# Nanobody substitutions at the surface of a TonB C-terminal domain

An aspartate on a helix, just beyond a loop bearing histidine, proline and leucine, marked the site that this nanobody faced. The target was a TonB C-terminal domain-containing protein from unclassified Acidobacteriota. All structures and binding effects described here came from computed models of the complex, and none was measured.

Target sequence: MGGVVGGLPQAPPPPARVVRIGGQLVAPRKVRDVQPVYPDLAVQSRVSAVVILEARVDTRGHVKTVTVLKGHPLFDDAALAAVKQWRYQPLLLNGEPTEFILTVTVLFNLQNR

Starting nanobody: EVQLAESGGGLVEPGGSLRLSCAASGRFKGIYLMGWGRQAPGKQRELVATINSGGNTFYVDSVKGRFTISRDNAKNTVYLQMNSLKPEDTAVYYCNALFWDEDGNATVSWGQGTQVTVSS

The two are predicted to dock like this:
Amino acid sequence: MGGVVGGLPQAPPPPARVVRIGGQLVAPRKVRDVQPVYPDLAVQSRVSAVVILEARVDTRGHVKTVTVLKGHPLFDDAALAAVKQWRYQPLLLNGEPTEFILTVTVLFNLQNR
Amino acid sequence: EVQLAESGGGLVEPGGSLRLSCAASGRFKGIYLMGWGRQAPGKQRELVATINSGGNTFYVDSVKGRFTISRDNAKNTVYLQMNSLKPEDTAVYYCNALFWDEDGNATVSWGQGTQVTVSS
Repeated sequence: MGGVVGGLPQAPPPPARVVRIGGQLVAPRKVRDVQPVYPDLAVQSRVSAVVILEARVDTRGHVKTVTVLKGHPLFDDAALAAVKQWRYQPLLLNGEPTEFILTVTVLFNLQNR
Repeated sequence: EVQLAESGGGLVEPGGSLRLSCAASGRFKGIYLMGWGRQAPGKQRELVATINSGGNTFYVDSVKGRFTISRDNAKNTVYLQMNSLKPEDTAVYYCNALFWDEDGNATVSWGQGTQVTVSS
């Protein structure tokens, strides 16, 4: 009663490779840059802020997940909505497309309009 | 397209309370920031309160401790509980939302406003 033909569980997929951008590893170029919508309530009250986010980019260069690291209740959702639409060139390590994580900064400043 | 419908305004004596509601309807994938602005006669519209998709709130100083914003995501509705109302709170109150439409774009919408009058 040696084996069970066709009944063995499939091996789990190998762990995804994800590298963190920083130090000497430079992020690929951003090829789609969607600007955040400045919330109308913040414009009228002249509120400005900087939102710092962490983005995970898949092997095709698409933003997979985004989390706010340091934010502002008025601006976080606009920053999230914009960054989720960004696209980068794929990161190639030794010729292999690789997922990466990077820190991005979104500035909401009325003087820069 | 998204529509915002405010309700709950009215005439109230100083020290009184009102609860404003704003319901979103139409075609969208989700709603991000929701909030309230107000405009008194002869003045510019000003921020009152916001609540983002994560539940974090922001209030202007003049309403802190008196107004409370909340949201019911199942009903796509934001509420503003206004307590200890003062004559200077008299204004048209406008609902505002940032939402993600079906094409994946972030868009902003305003309601038509609801009048709040605080007077003896």

In the starting model, that aspartate, target D77, accepted hydrogen bonds from binder L33 and S53. The binder's CDR2 lay along target H72, P73 and L74, while its CDR3 and framework met a second helix at target D40 and L41. Each round altered the best design so far.

## The target loop and the CDR1 face

Round 1 made F58→I in the binder's CDR2, and predicted affinity fell sharply. F58 had rested against target H72 and L74, whereas the variant could not be placed reliably on the target. A branched aliphatic side chain may have been a poor replacement for a flat ring against this loop.

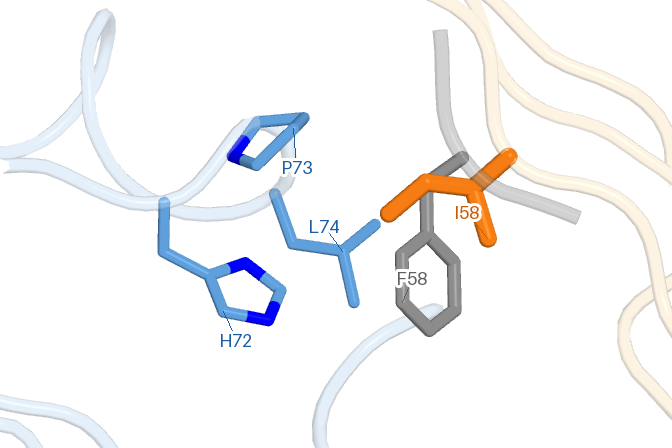
Binder F58→I, with the old side chain in gray, the new one in orange and target H72, P73 and L74 in blue. In every panel, a dashed line is a polar contact in that particular model; a bond that most other predictions lack is treated as absent in the text.

Round 2 made Y32→G in CDR1, which was predicted to be helpful. The tyrosine had packed against target D77 and A81, while glycine only grazed D77. Because less contact gave a better result, the ring may have crowded the helix, or glycine may have let CDR1 adopt a better shape. G32 was carried forward.

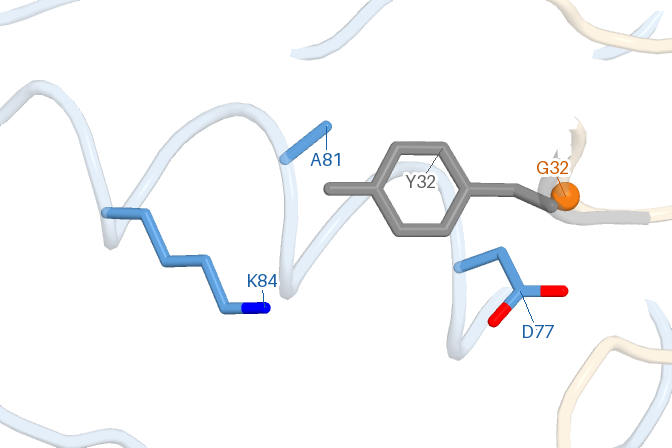
Binder Y32→G beside target D77, A81 and K84.

Round 3 tried G32→A, and computed binding went down. Alanine restored packing against target D77, but binder L98 lost its own contact with that residue. Binder L47 gained contacts with target S45 and L74 without making up the difference. Even a methyl group seemed unwelcome at position 32.

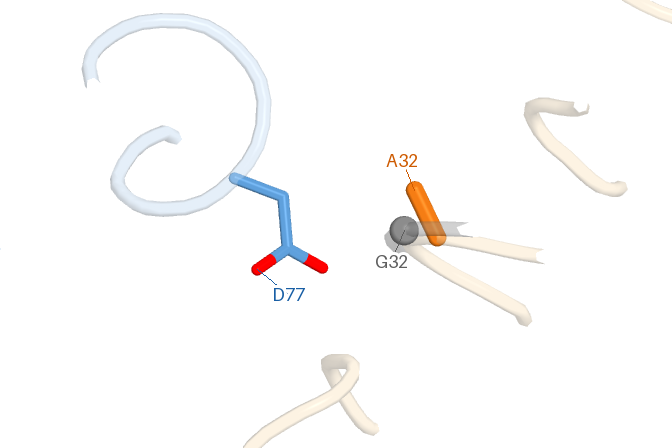
Binder G32→A beside target D77.

In round 4, G35→V in CDR1 made the nanobody less likely to bind, by the model. Valine, like glycine, merely brushed target L41. Binder R45 gained contact with L41, but T50 and N96 lost theirs, and the backbone hydrogen bond from binder G104 to target Q85 disappeared. The added bulk probably disturbed its neighbors.

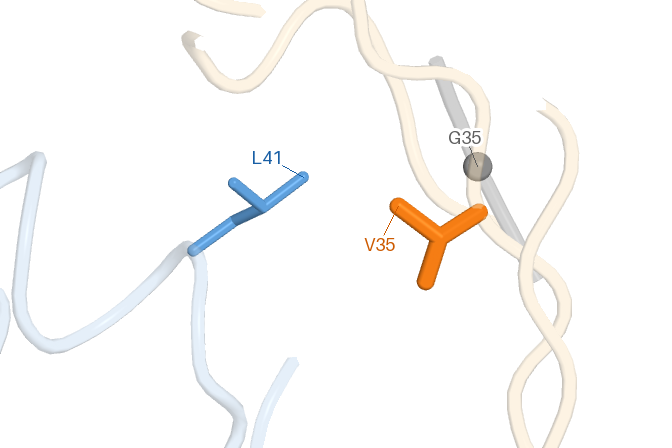
Binder G35→V near target L41.

Round 5 introduced L33→T, also in CDR1, and the modelled interface deteriorated. Leucine had covered target P39 and L74. Threonine exchanged that packing for hydrogen bonds to target D77 and the backbone of P73, while binder N52 lost its bond to P73. The new polar contacts apparently did not repay the loss of hydrophobic cover.

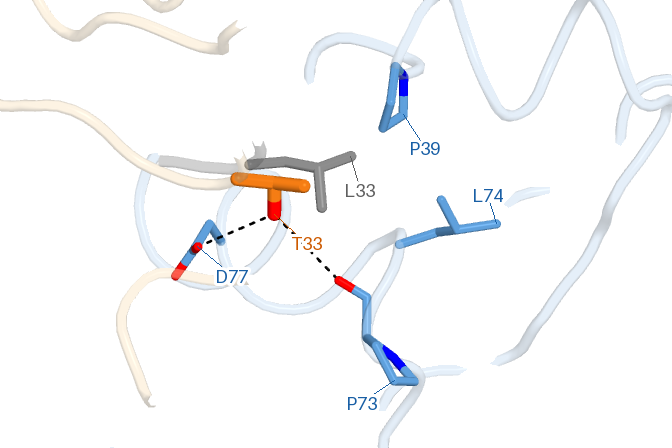
Binder L33→T among target P39, P73, L74 and D77.

## The CDR2 and CDR3 contacts

Round 6 combined G54→L and F58→Y in CDR2, and predicted affinity rose. Glycine had made no lasting contact, whereas L54 reached V68 on a target strand, pairing two nonpolar side chains. Y58 kept the ring's contacts with target H72 and L74. This round alone could not divide the credit, and both substitutions were retained.

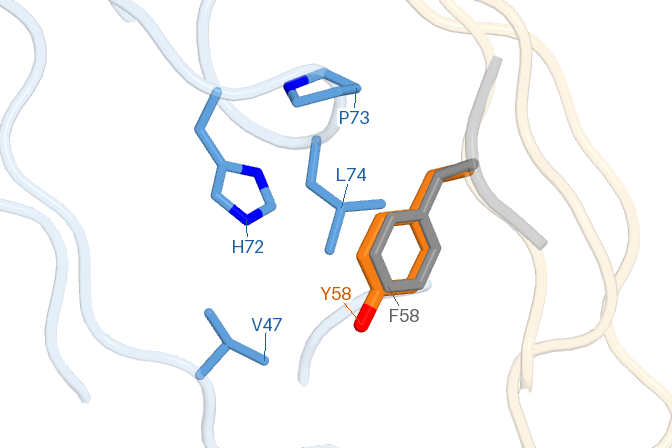
Binder F58→Y beside target V47, H72, P73 and L74.

Round 7 made A106→Q in CDR3, with little change in computed binding. Alanine had only skimmed target V37, A81 and Q85. Glutamine packed against target P36, V37 and A81 and hydrogen-bonded to the backbones of V37 and A78. The contacts did not explain the lack of benefit, and A106 stayed.

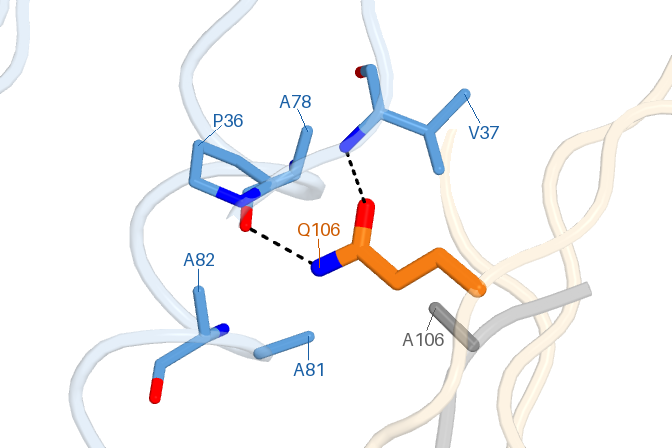
Binder A106→Q among target P36, V37, A78, A81 and A82.

Round 8 tested N56→D in CDR2, which was predicted to be harmless. The similarly shaped aspartate still lay against target P73, although it brought a negative charge close to target D76. Solvent may have screened the repulsion. The substitution was not kept.

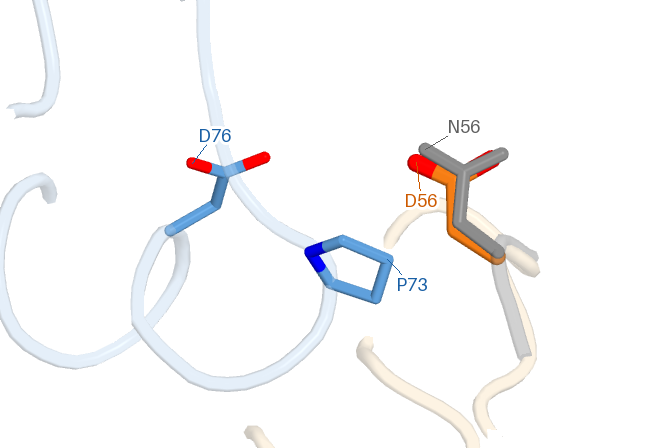
Binder N56→D near target P73 and D76.

In round 9, V108→T in CDR3 improved the modelled interface. Valine had simply rested on target D40. Threonine preserved that contact and added a hydrogen bond, and binder N96 also formed one to D40. A hydroxyl probably suited the carboxylate better than a methyl did, with almost no change in shape. T108 joined the best design so far.

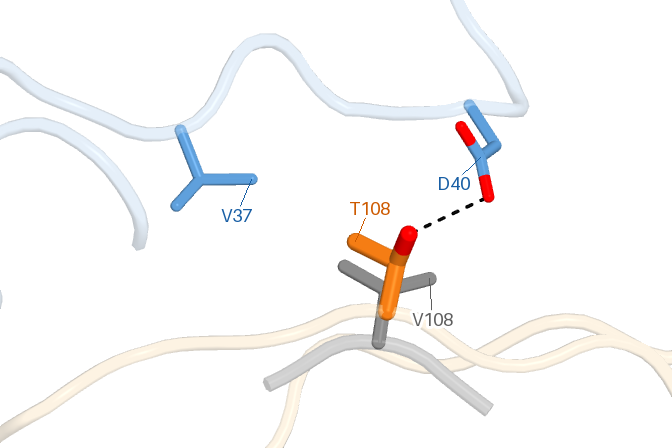
Binder V108→T beside target V37 and D40.

Round 10 paired S53→D with T57→I in CDR2, and computed binding went down steeply. Serine had bonded to target D77 through both backbone and side chain. Aspartate kept only the backbone bond and set a like charge beside D77, and binder N96 lost its bond to target D40. Position 57 remained in marginal contact with target P73. Replacing a hydrogen-bond donor with a repelling charge was the likelier cause, though neither substitution was tested alone.

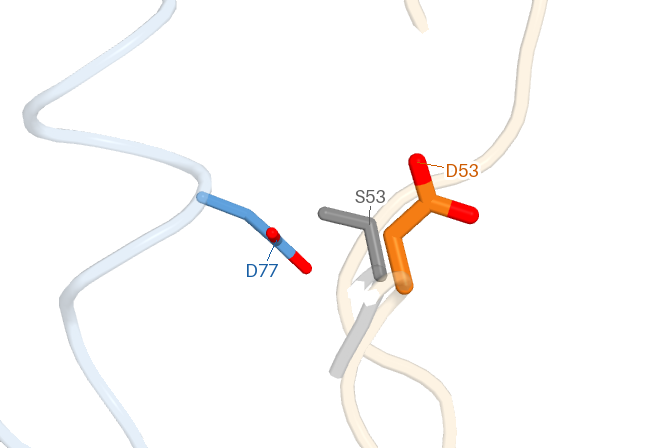
Binder S53→D beside target D77.

Round 11 made L54→R and left predicted affinity about level. Arginine maintained the packing against target V68 and added a salt bridge to target D76. The cost of stripping water from the charges may have offset their attraction, and L54 was retained.

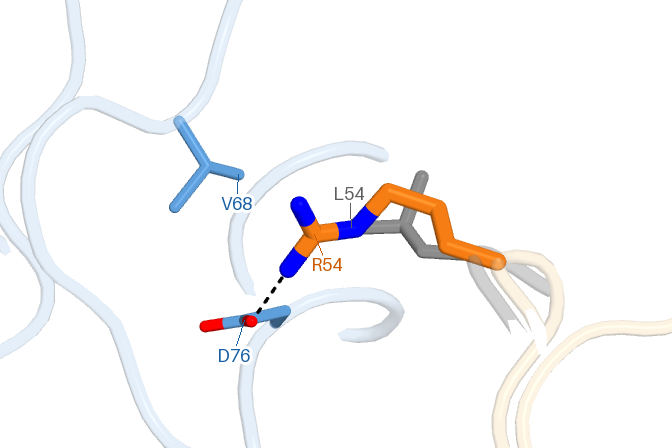
Binder L54→R near target V68 and D76.

Round 12 combined N56→D with Y58→F, and the pair was predicted to be neutral. D56 again touched target P73 near D76, and either ring covered target H72 and L74. Since N56→D alone had also been neutral, the tyrosine hydroxyl appeared dispensable, which pointed indirectly to L54 as the source of the gain in round 6. Neither substitution was adopted.

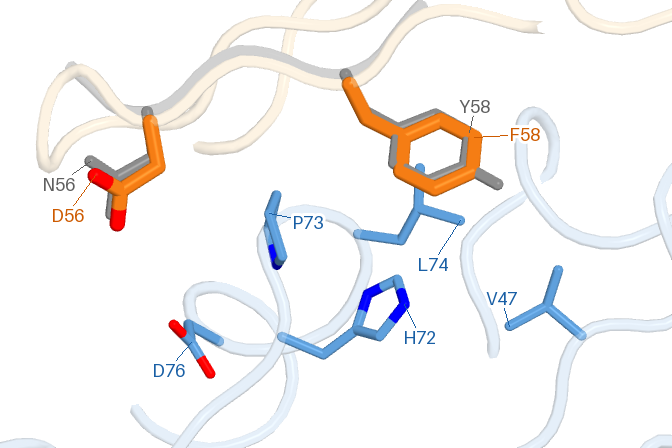
Binder Y58→F and N56→D beside target V47, H72, P73, L74 and D76.

## Along the target helices

In round 13, T107→R in CDR3 left the nanobody about as likely to bind, by the model. Neither side chain held a steady contact with the target, which may explain the tolerance. Binder L98 and W100 gained packing against target P39 and A81, respectively, without evident benefit, and T107 stayed.

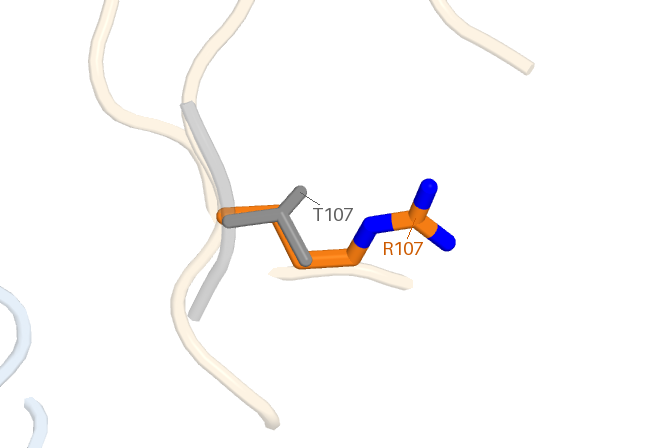
Binder T107→R, with no target residue close enough to be drawn.

Round 14 made N96→L and N105→S in CDR3, a combination predicted to be harmful. L96 still packed against target L41 but could not replace the asparagine's hydrogen bond to D40. Position 105 grazed target Q85 before and after. CDR2 gained contacts around target D76, while binder L33, T50 and L98 each lost some packing. The more closely engaged position 96 was the likelier cause, but it was not isolated.

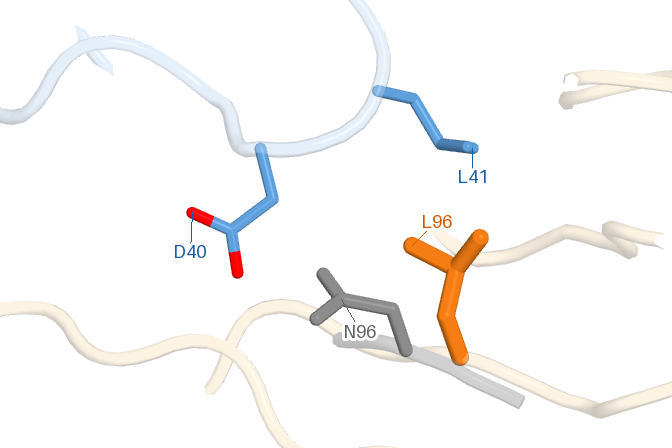
Binder N96→L beside target D40 and L41.

Round 15 joined T50→V in CDR2 with T108→D in CDR3, and computed binding hardly moved. V50 covered target L41 and L74 as threonine had. D108 hydrogen-bonded to the backbone of target D40 despite their like charges, while binder N96 lost its bond to D40. New packing against target S45 and P73 may have compensated. The pair was not carried forward.

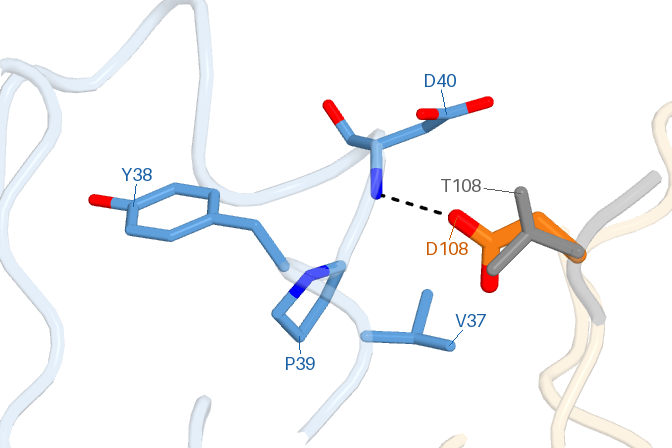
Binder T108→D beside target V37, Y38, P39 and D40.

Round 16 introduced N105→D and S109→D in CDR3, with essentially no effect on predicted affinity. Position 105 still brushed target Q85, and position 109 lost a faint contact with target D40. Both probably lay too far toward the rim for their charges to matter, and neither was kept.

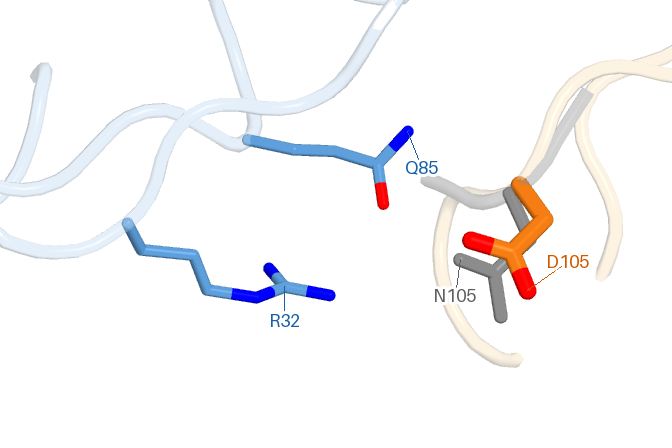
Binder N105→D near target R32 and Q85.

Round 17 returned to CDR1 with G32→S, and predicted affinity fell. Serine pressed against target D77, which glycine had scarcely reached, but formed no hydrogen bond with it. Binder N96 also lost its bond to target D40. Together with tyrosine and alanine, this suggested that the position needed the small size or flexibility of glycine.

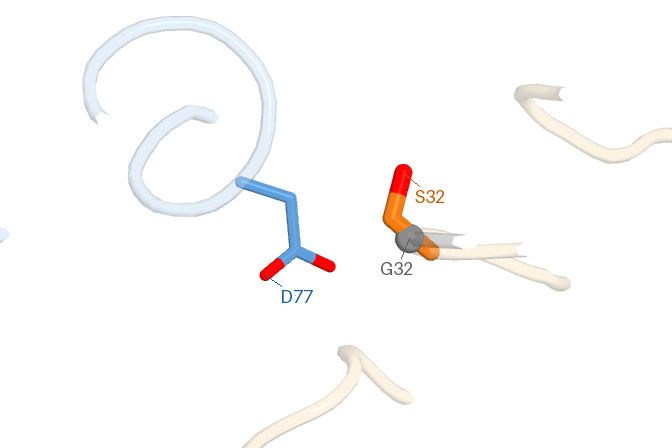
Binder G32→S beside target D77.

Round 18 made L33→F, and the modelled interface deteriorated. In the best design so far, leucine spanned target P39, L41 and L74. Phenylalanine kept only the P39 packing and the backbone bond to target D77, and binder T50, N96 and T108 lost contacts with target L41 or D40. The larger, rigid ring probably fitted this patch poorly.

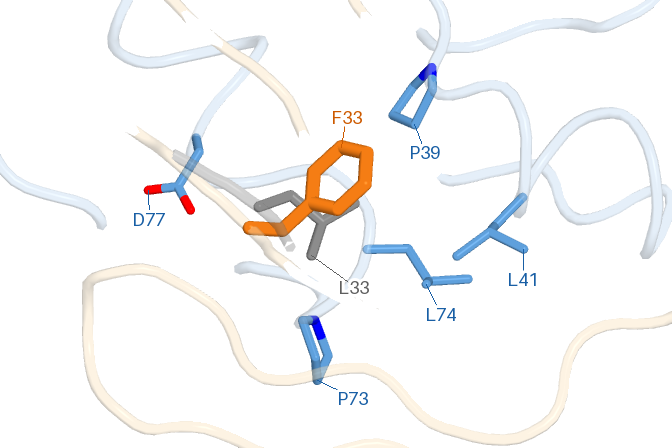
Binder L33→F among target P39, L41, P73, L74 and D77.

## The interface as a whole

The best design overall carried Y32→G, G54→L, F58→Y and V108→T. Its interface was modelled with confidence, and its predicted binding was far better than that of the starting nanobody.

Final nanobody: EVQLAESGGGLVEPGGSLRLSCAASGRFKGIGLMGWGRQAPGKQRELVATINSLGNTYYVDSVKGRFTISRDNAKNTVYLQMNSLKPEDTAVYYCNALFWDEDGNATTSWGQGTQVTVSS

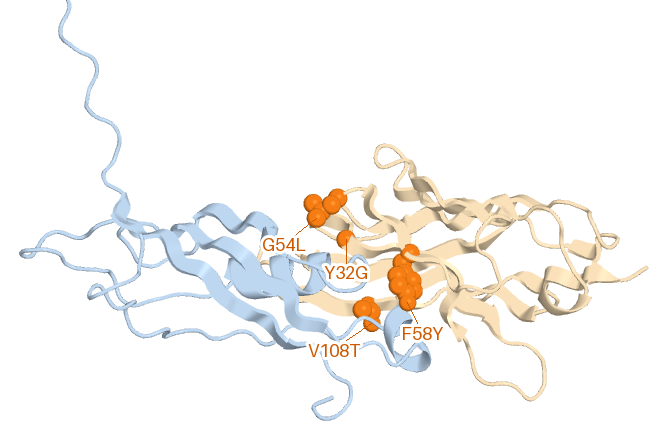
The final complex, with the target in pale blue, the binder in pale orange and the side chains that differ from the start as orange spheres.

The predictions favored close nonpolar cover of target P39, L41 and L74, supplied by binder L33, L47 and T50. At binder position 33, leucine was preferred to both a smaller polar residue and a larger aromatic one. Position 58 called for an aromatic ring, phenylalanine or tyrosine, against target H72 and L74. Position 54 appeared to benefit from a side chain long enough to reach target V68, with leucine and arginine serving about equally.

At the target's helical aspartates, the models favored neutral hydrogen-bond donors: binder S53 and the L33 backbone for target D77, and binder N96, T108 and W110 for target D40. Glycine fared best among the residues tried at binder positions 32 and 35, while extra contacts or charges at the rim brought no predicted gain. The predictions argued against adding bulk at those glycines, removing the ring at position 58 and, less certainly, placing an acid at position 53 or a nonpolar side chain at position 96.